# Shaping a nanobody against an XRE-family regulator

The target is a Planctomycetota transcriptional regulator, or one domain of it, with an XRE-family helix-turn-helix fold. The binding site spans helical residues, including I17, Q20, M21, H27, V31 and E59 to L61, and the loop residues G22, W23, E62 and I63.

Target sequence: MKQVDVKAKFGQRLRDIRNQMGWSQEHLAAVVGLDRSYVGGVERGERNISIENICKLAEALEINPAVLFEQWGT

Starting nanobody: QVQLQESGGGLVQPGGSLRLSCAASGSISSDNMLGWYRQVPGKERELVATITAYGRLYFADSARGRFTISRGNAKNTVYLQMNNLKPEDTAVYYCWSWNRITLSPATWGQGTQVTVSS

Modelled complex:
Amino acid sequence: MKQVDVKAKFGQRLRDIRNQMGWSQEHLAAVVGLDRSYVGGVERGERNISIENICKLAEALEINPAVLFEQWGT
Amino acid sequence: QVQLQESGGGLVQPGGSLRLSCAASGSISSDNMLGWYRQVPGKERELVATITAYGRLYFADSARGRFTISRGNAKNTVYLQMNNLKPEDTAVYYCWSWNRITLSPATWGQGTQVTVSS
């Protein structure tokens, strides 16, 4: 339960980007090749996502992985 | 700044085909994803098809195998070819664009009605 804040910040950033582009969790999961429940858990801050899965998300969104770590102050 | 306008909707019989076009008012960056959503009154918009900035294609299960999506040569146009149409495909179809660099909210067209009825 210690790293909740960091996981919540990452999850919120991912959710914000996904919502801005208009994709559902289900569509993002299908594109990345991850389970929808896993993607949902990451967005809710319930999962400690691996570096490999972070890079898979970035590749699916066609963004630089660093973008997923920006704007955590809100 | 960039505005999207759909065309090509209409009334068609089950089993028929339609080709939707979406024209941008200006140049769309090669960093934009493009796609189509549809909405039935009283329901939320649902994704139909996406063509990414890198050219990857994604389809909703309801569209896979019947619909194709392509980008025009001038990069200002996206097309949705809809084949073997069914009554459940009846909806307002929206063109959609999102820029992977700016991350601004997606741009949406005004919509074009597709009605599949005998």

Both chains are numbered sequentially, without an antibody numbering scheme. Every structure and binding outcome here is computed, and nothing has been measured. Each design is built on the current lead, the best so far, and compared with it.

## M33F+L34M

Q: What does M33F+L34M, in CDR1, do to the starting nanobody?

A: Predicted affinity rises sharply, and this design becomes the current lead. M33 lies against the target's M21, L61 and E62; F33 keeps all three and adds W23. A broad aromatic ring plausibly covers this largely nonpolar patch better. Position 34 makes no lasting contact either way, but the substitutions arrive together, so neither earns sole credit.

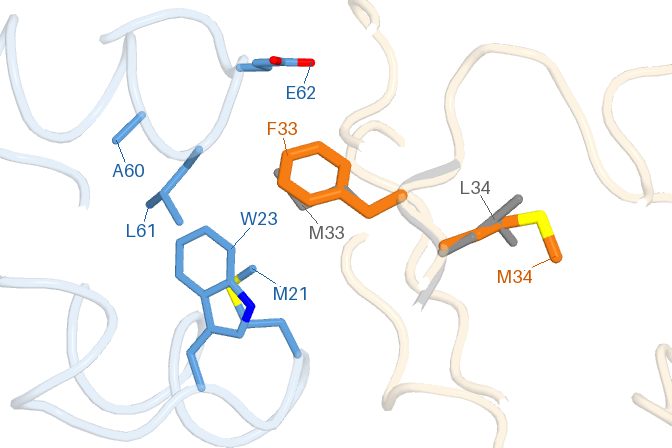
M33F+L34M with target M21, W23, A60, L61 and E62; old side chains are gray, new ones orange and target residues blue. Dashes in these pictures mark polar contacts in a single prediction; the description keeps to bonds found in a majority of the models.

## S29T+T52S

Q: How does S29T+T52S, in CDR1 and CDR2, fare?

A: The modelled interaction gets stronger, and both substitutions are carried forward. Position 29 stays off the interface. S52 keeps threonine's hydrogen bond to target E62 but no longer presses against it. The binder's framework residue Y37 switches its hydrogen bond from target G22 to W23, Y58 reaches target A30, and F33 and W96 stop resting on target M21. These mixed shifts offer no clear explanation.

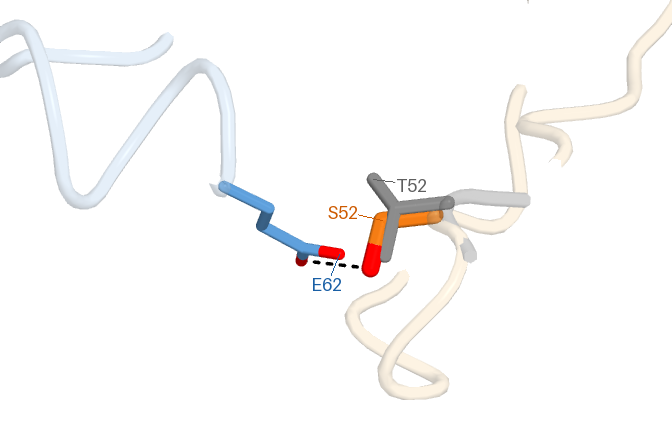
T52S beside target E62.

## R100S

Q: What follows from R100S in CDR3?

A: Predicted affinity falls steeply. R100 lies along target E62 and hydrogen-bonds to its backbone. Serine keeps a backbone bond but loses the packing, and binder Y37 loses its bond to target W23. Arginine's length, and perhaps its positive charge near a glutamate, seem to matter.

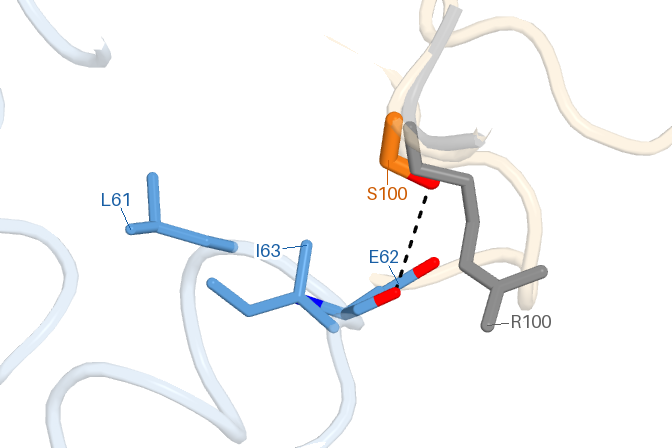
R100S with target L61, E62 and I63.

## W98R

Q: What happens with W98R, also in CDR3?

A: It is predicted to be very harmful. W98 covers the target's I17 and M21, while the arginine variant cannot be placed reliably on the target. Its contacts are therefore unknown, but a flexible, charged chain is probably a poor replacement for a flat ring on this greasy surface.

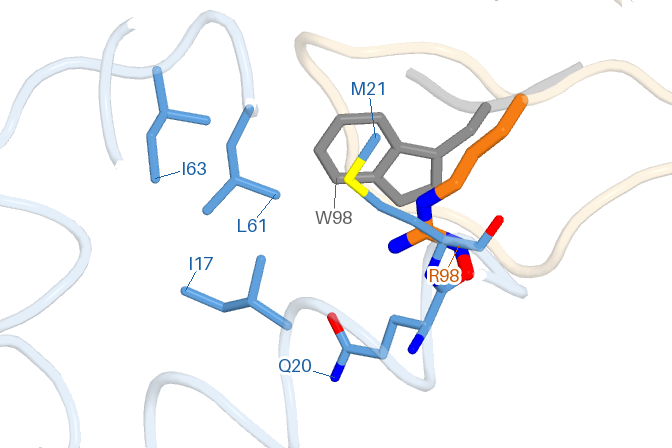
W98R with target I17, Q20, M21, L61 and I63.

## Y54L

Q: How does the nanobody respond to Y54L in CDR2?

A: The substitution is predicted to be harmless, with no clear gain, so the current lead keeps Y54. Both residues touch target E62 and hydrogen-bond to it through their own backbone. That bond needs no particular side chain, which may explain why the ring is dispensable.

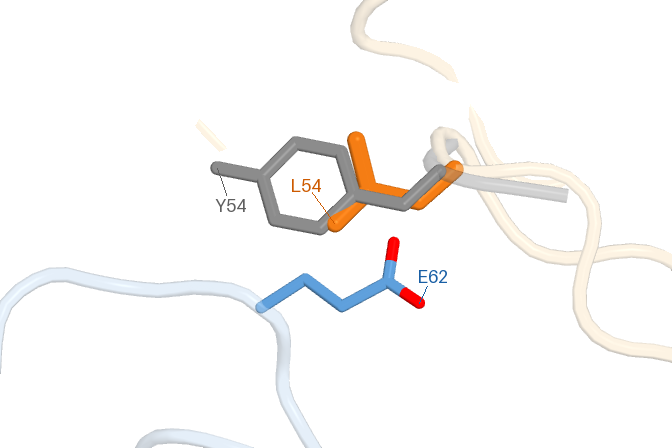
Y54L beside target E62.

## F33L+Y54R

Q: What comes of F33L+Y54R, in CDR1 and CDR2?

A: The modelled interaction gets much weaker. F33 sits against the target's W23, L61 and E62, whereas L33 only grazes E62. R54 preserves tyrosine's backbone bond and packing with target E62. The contacts point toward position 33, where leucine may be nonpolar enough but the wrong shape, though the pairing leaves this uncertain.

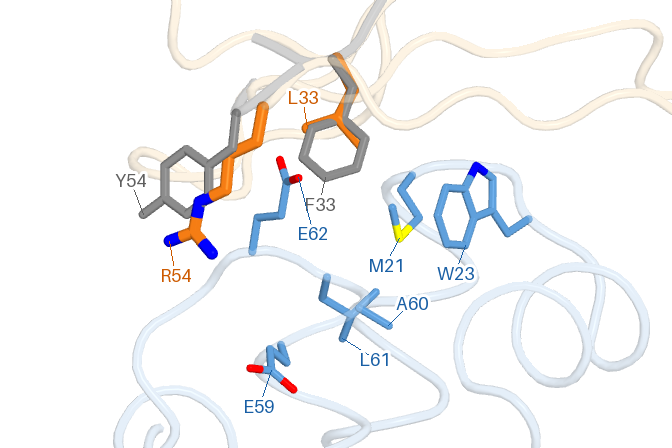
F33L+Y54R with target M21, W23 and E59 to E62.

## A53G+Y58R

Q: What is the effect of A53G+Y58R, both in CDR2?

A: The pair is expected to reduce affinity greatly. Y58 rests on the target's H27, A30 and V31. R58 keeps V31, touches and hydrogen-bonds to A60, and forms a salt bridge with E62. However, binder positions 53 and 54 both lose their backbone bonds to target E62, and F33 leaves target W23. Glycine may loosen the loop, or arginine may displace it; either way, the new salt bridge does not compensate.

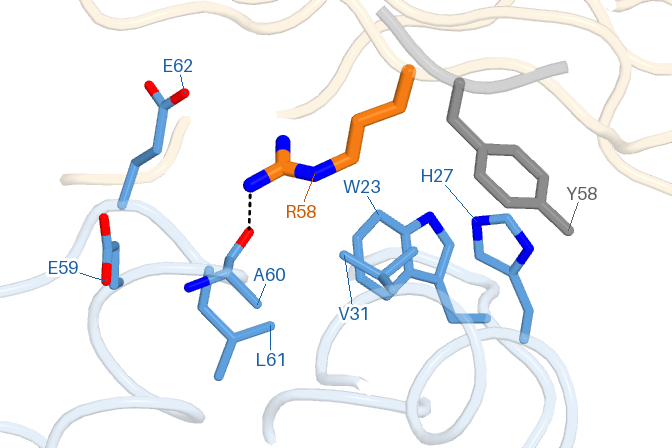
Y58R with target W23, H27, V31 and E59 to E62.

## S52I+R100H

Q: Where does S52I+R100H, in CDR2 and CDR3, leave the nanobody?

A: It is predicted to diminish binding severely, and no trustworthy complex emerges. In the current lead, both positions hydrogen-bond to target E62. Isoleucine lacks the hydroxyl shared by serine and threonine, and histidine is shorter than arginine and usually uncharged. Either substitution could be responsible.

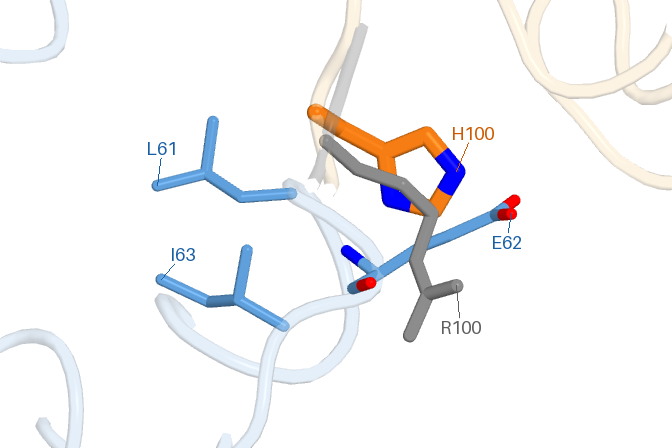
R100H with target L61, E62 and I63.

## R56N+W96H

Q: What does R56N+W96H, in CDR2 and CDR3, bring?

A: Predicted affinity falls. N56 gains a hydrogen bond to target E62, where R56 only brushes A60 and E62. H96 keeps tryptophan's bond to the backbone of target M21 but loses its contact with W23, and binder Y37 also loses its bond to that residue. Reduced coverage by the smaller ring may outweigh the new bond.

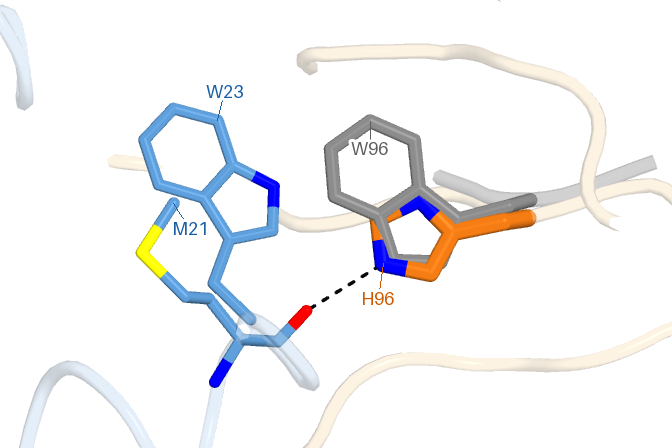
W96H with target M21 and W23.

## S104R

Q: How does S104R in CDR3 compare with the current lead?

A: Predicted affinity is essentially unchanged, and S104 stays. Serine and arginine both merely skim target Q20, so this position probably lies too near the edge to contribute much. Binder Y37 moves its bond from target W23 to G22, and P105 leaves target Q20, with little net effect.

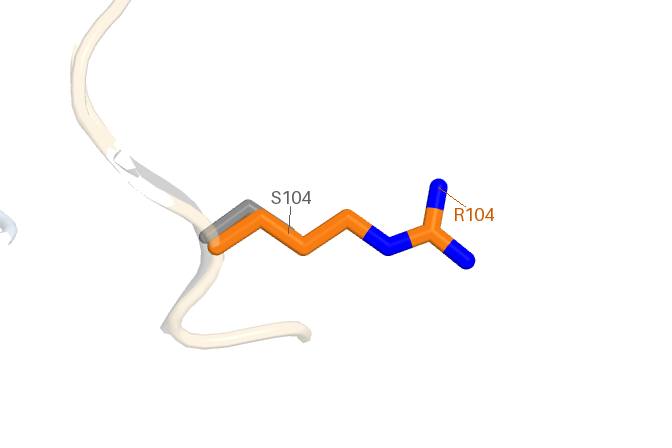
S104R, with no target residue close enough to be drawn.

## W96R+P105L

Q: What results from W96R+P105L, both in CDR3?

A: The modelled interaction gets far weaker. R96 gives up tryptophan's bond to target M21 and its contact with W23, and only brushes Q20. L105 touches target Q20 as proline does, but neighbouring A106 loses its backbone-to-backbone bond there, while W98 gains a bond to Q20. Losing the large ring or the stiffening proline may reseat the loop.

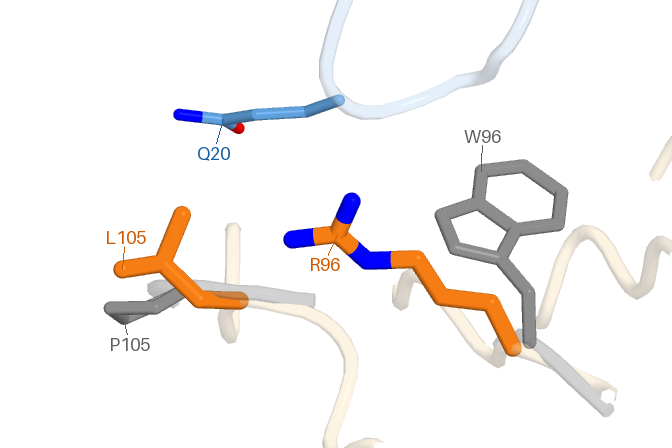
W96R+P105L near target Q20, with the old binder laid onto the new pose.

## F33T+Y54R

Q: How does F33T+Y54R, in CDR1 and CDR2, turn out?

A: It is expected to reduce affinity substantially. T33 keeps none of phenylalanine's contacts with the target's W23, L61 and E62, while R54 again retains the contacts with E62. Binder R56 gains a salt bridge with target E59, evidently too little to compensate. Threonine is probably too short, although Y54R could share the blame.

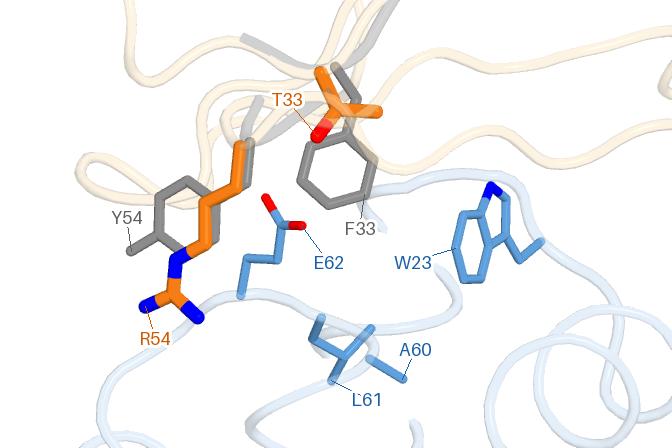
F33T+Y54R with target W23, A60, L61 and E62.

## F33S

Q: What does F33S do on its own?

A: Predicted affinity drops sharply. S33 makes no persistent contact with the target, and binder W96 also slips off target W23. This isolates position 33: removing its ring is enough for a large loss, presumably because serine leaves the nonpolar patch uncovered.

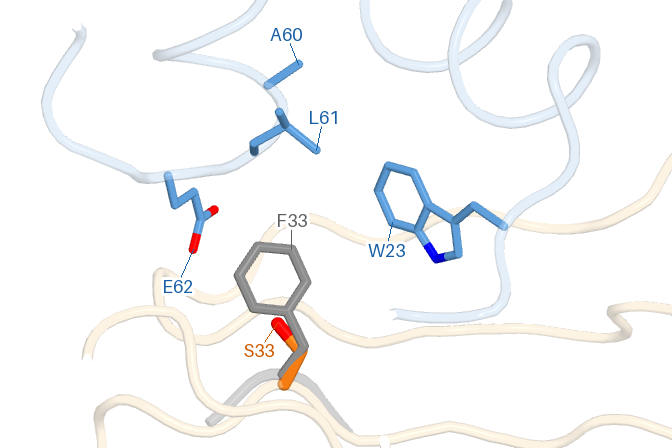
F33S with target W23, A60, L61 and E62.

## S52D+L103D

Q: What is the outcome of S52D+L103D, in CDR2 and CDR3?

A: The pair is predicted to be very harmful, and the model finds no dependable binding arrangement. Aspartate at 52 would replace a hydrogen-bond donor with a negative charge beside target E62. L103 lies lightly against the target's R13, Q20, I63 and V67, a partly nonpolar area that may also disfavor aspartate. The two effects cannot be separated.

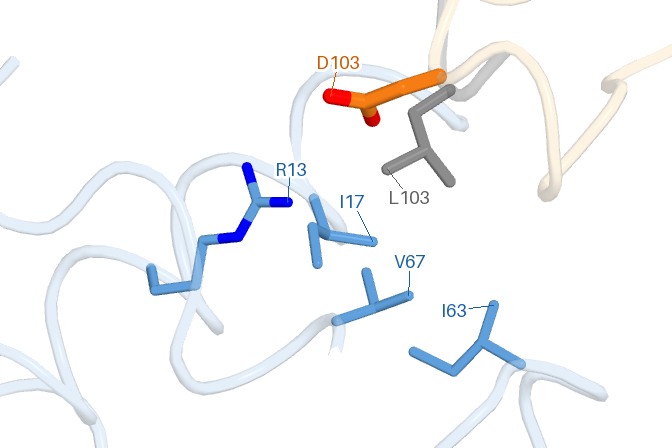
L103D with target R13, I17, I63 and V67, the variant laid onto the earlier design's pose.

## T50Y

Q: What changes with T50Y in CDR2?

A: It is predicted to boost binding, and this design becomes the current lead. T50 makes no lasting contact, whereas Y50 lies against the target's W23 and H27 and hydrogen-bonds to H27. Tyrosine appears to bridge a gap, offering both a ring and a hydroxyl. The gain comes despite F33 leaving target L61 and Y58 leaving target A30; Y37 shifts its bond back to target G22.

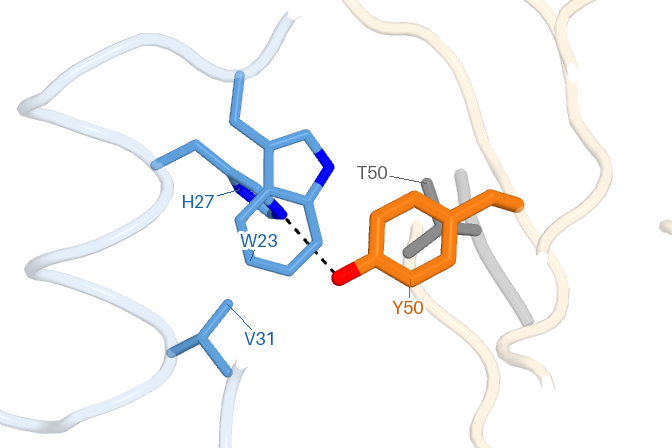
T50Y with target W23, H27 and V31.

## F33R+L103N

Q: How does F33R+L103N, in CDR1 and CDR3, perform?

A: Predicted affinity falls a long way, and the complex cannot be modelled with confidence. F33 rests against target W23 and E62. Arginine might seem suited to that glutamate, but it removes the ring, while N103 puts a polar group near target I63 and V67. The result fits the other losses at position 33, though L103N may contribute.

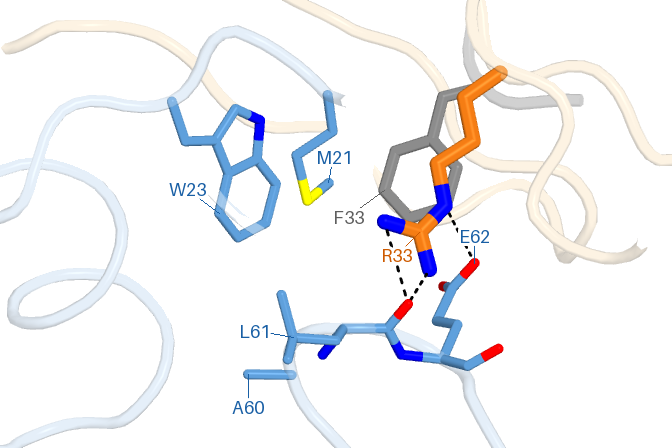
F33R with target M21, W23, A60, L61 and E62.

## The resulting nanobody

The best design overall carries S29T+M33F+L34M+T50Y+T52S. Its interface is modelled with confidence, and its predicted affinity is far above that of the starting nanobody.

Final sequence: QVQLQESGGGLVQPGGSLRLSCAASGSITSDNFMGWYRQVPGKERELVAYISAYGRLYFADSARGRFTISRGNAKNTVYLQMNNLKPEDTAVYYCWSWNRITLSPATWGQGTQVTVSS

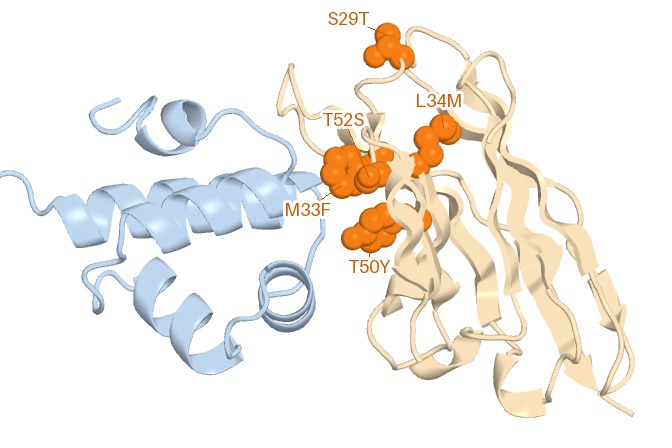
The whole final complex, with the target pale blue, the binder pale orange and side chains that differ from the start as orange spheres.

## What this target wants from a binder

The predictions favor aromatic coverage of the target's I17, M21, W23 and H27. Single substitutions support phenylalanine at binder position 33, tryptophan at 98 and tyrosine at 50. W96 and Y58 also look worth keeping, although they are only ever changed alongside another residue.

Around target E62, the predictions favor a network of hydrogen bonds: a small hydroxyl side chain at binder position 52, the backbones of 53 and 54, and a long arginine at 100. In the final model, binder R56 adds a salt bridge to E62, and A106 pairs with the backbone of target Q20. Position 54 tolerates leucine and 104 tolerates arginine, neither with a predicted gain.

The models argue against shrinking position 33 or 100 and against replacing the interface rings with arginine. Less certainly, they disfavor isoleucine or aspartate at 52, glycine at 53 and polar residues at 103. In these predictions, an extra salt bridge or hydrogen bond does not repay the loss of established aromatic and backbone contacts.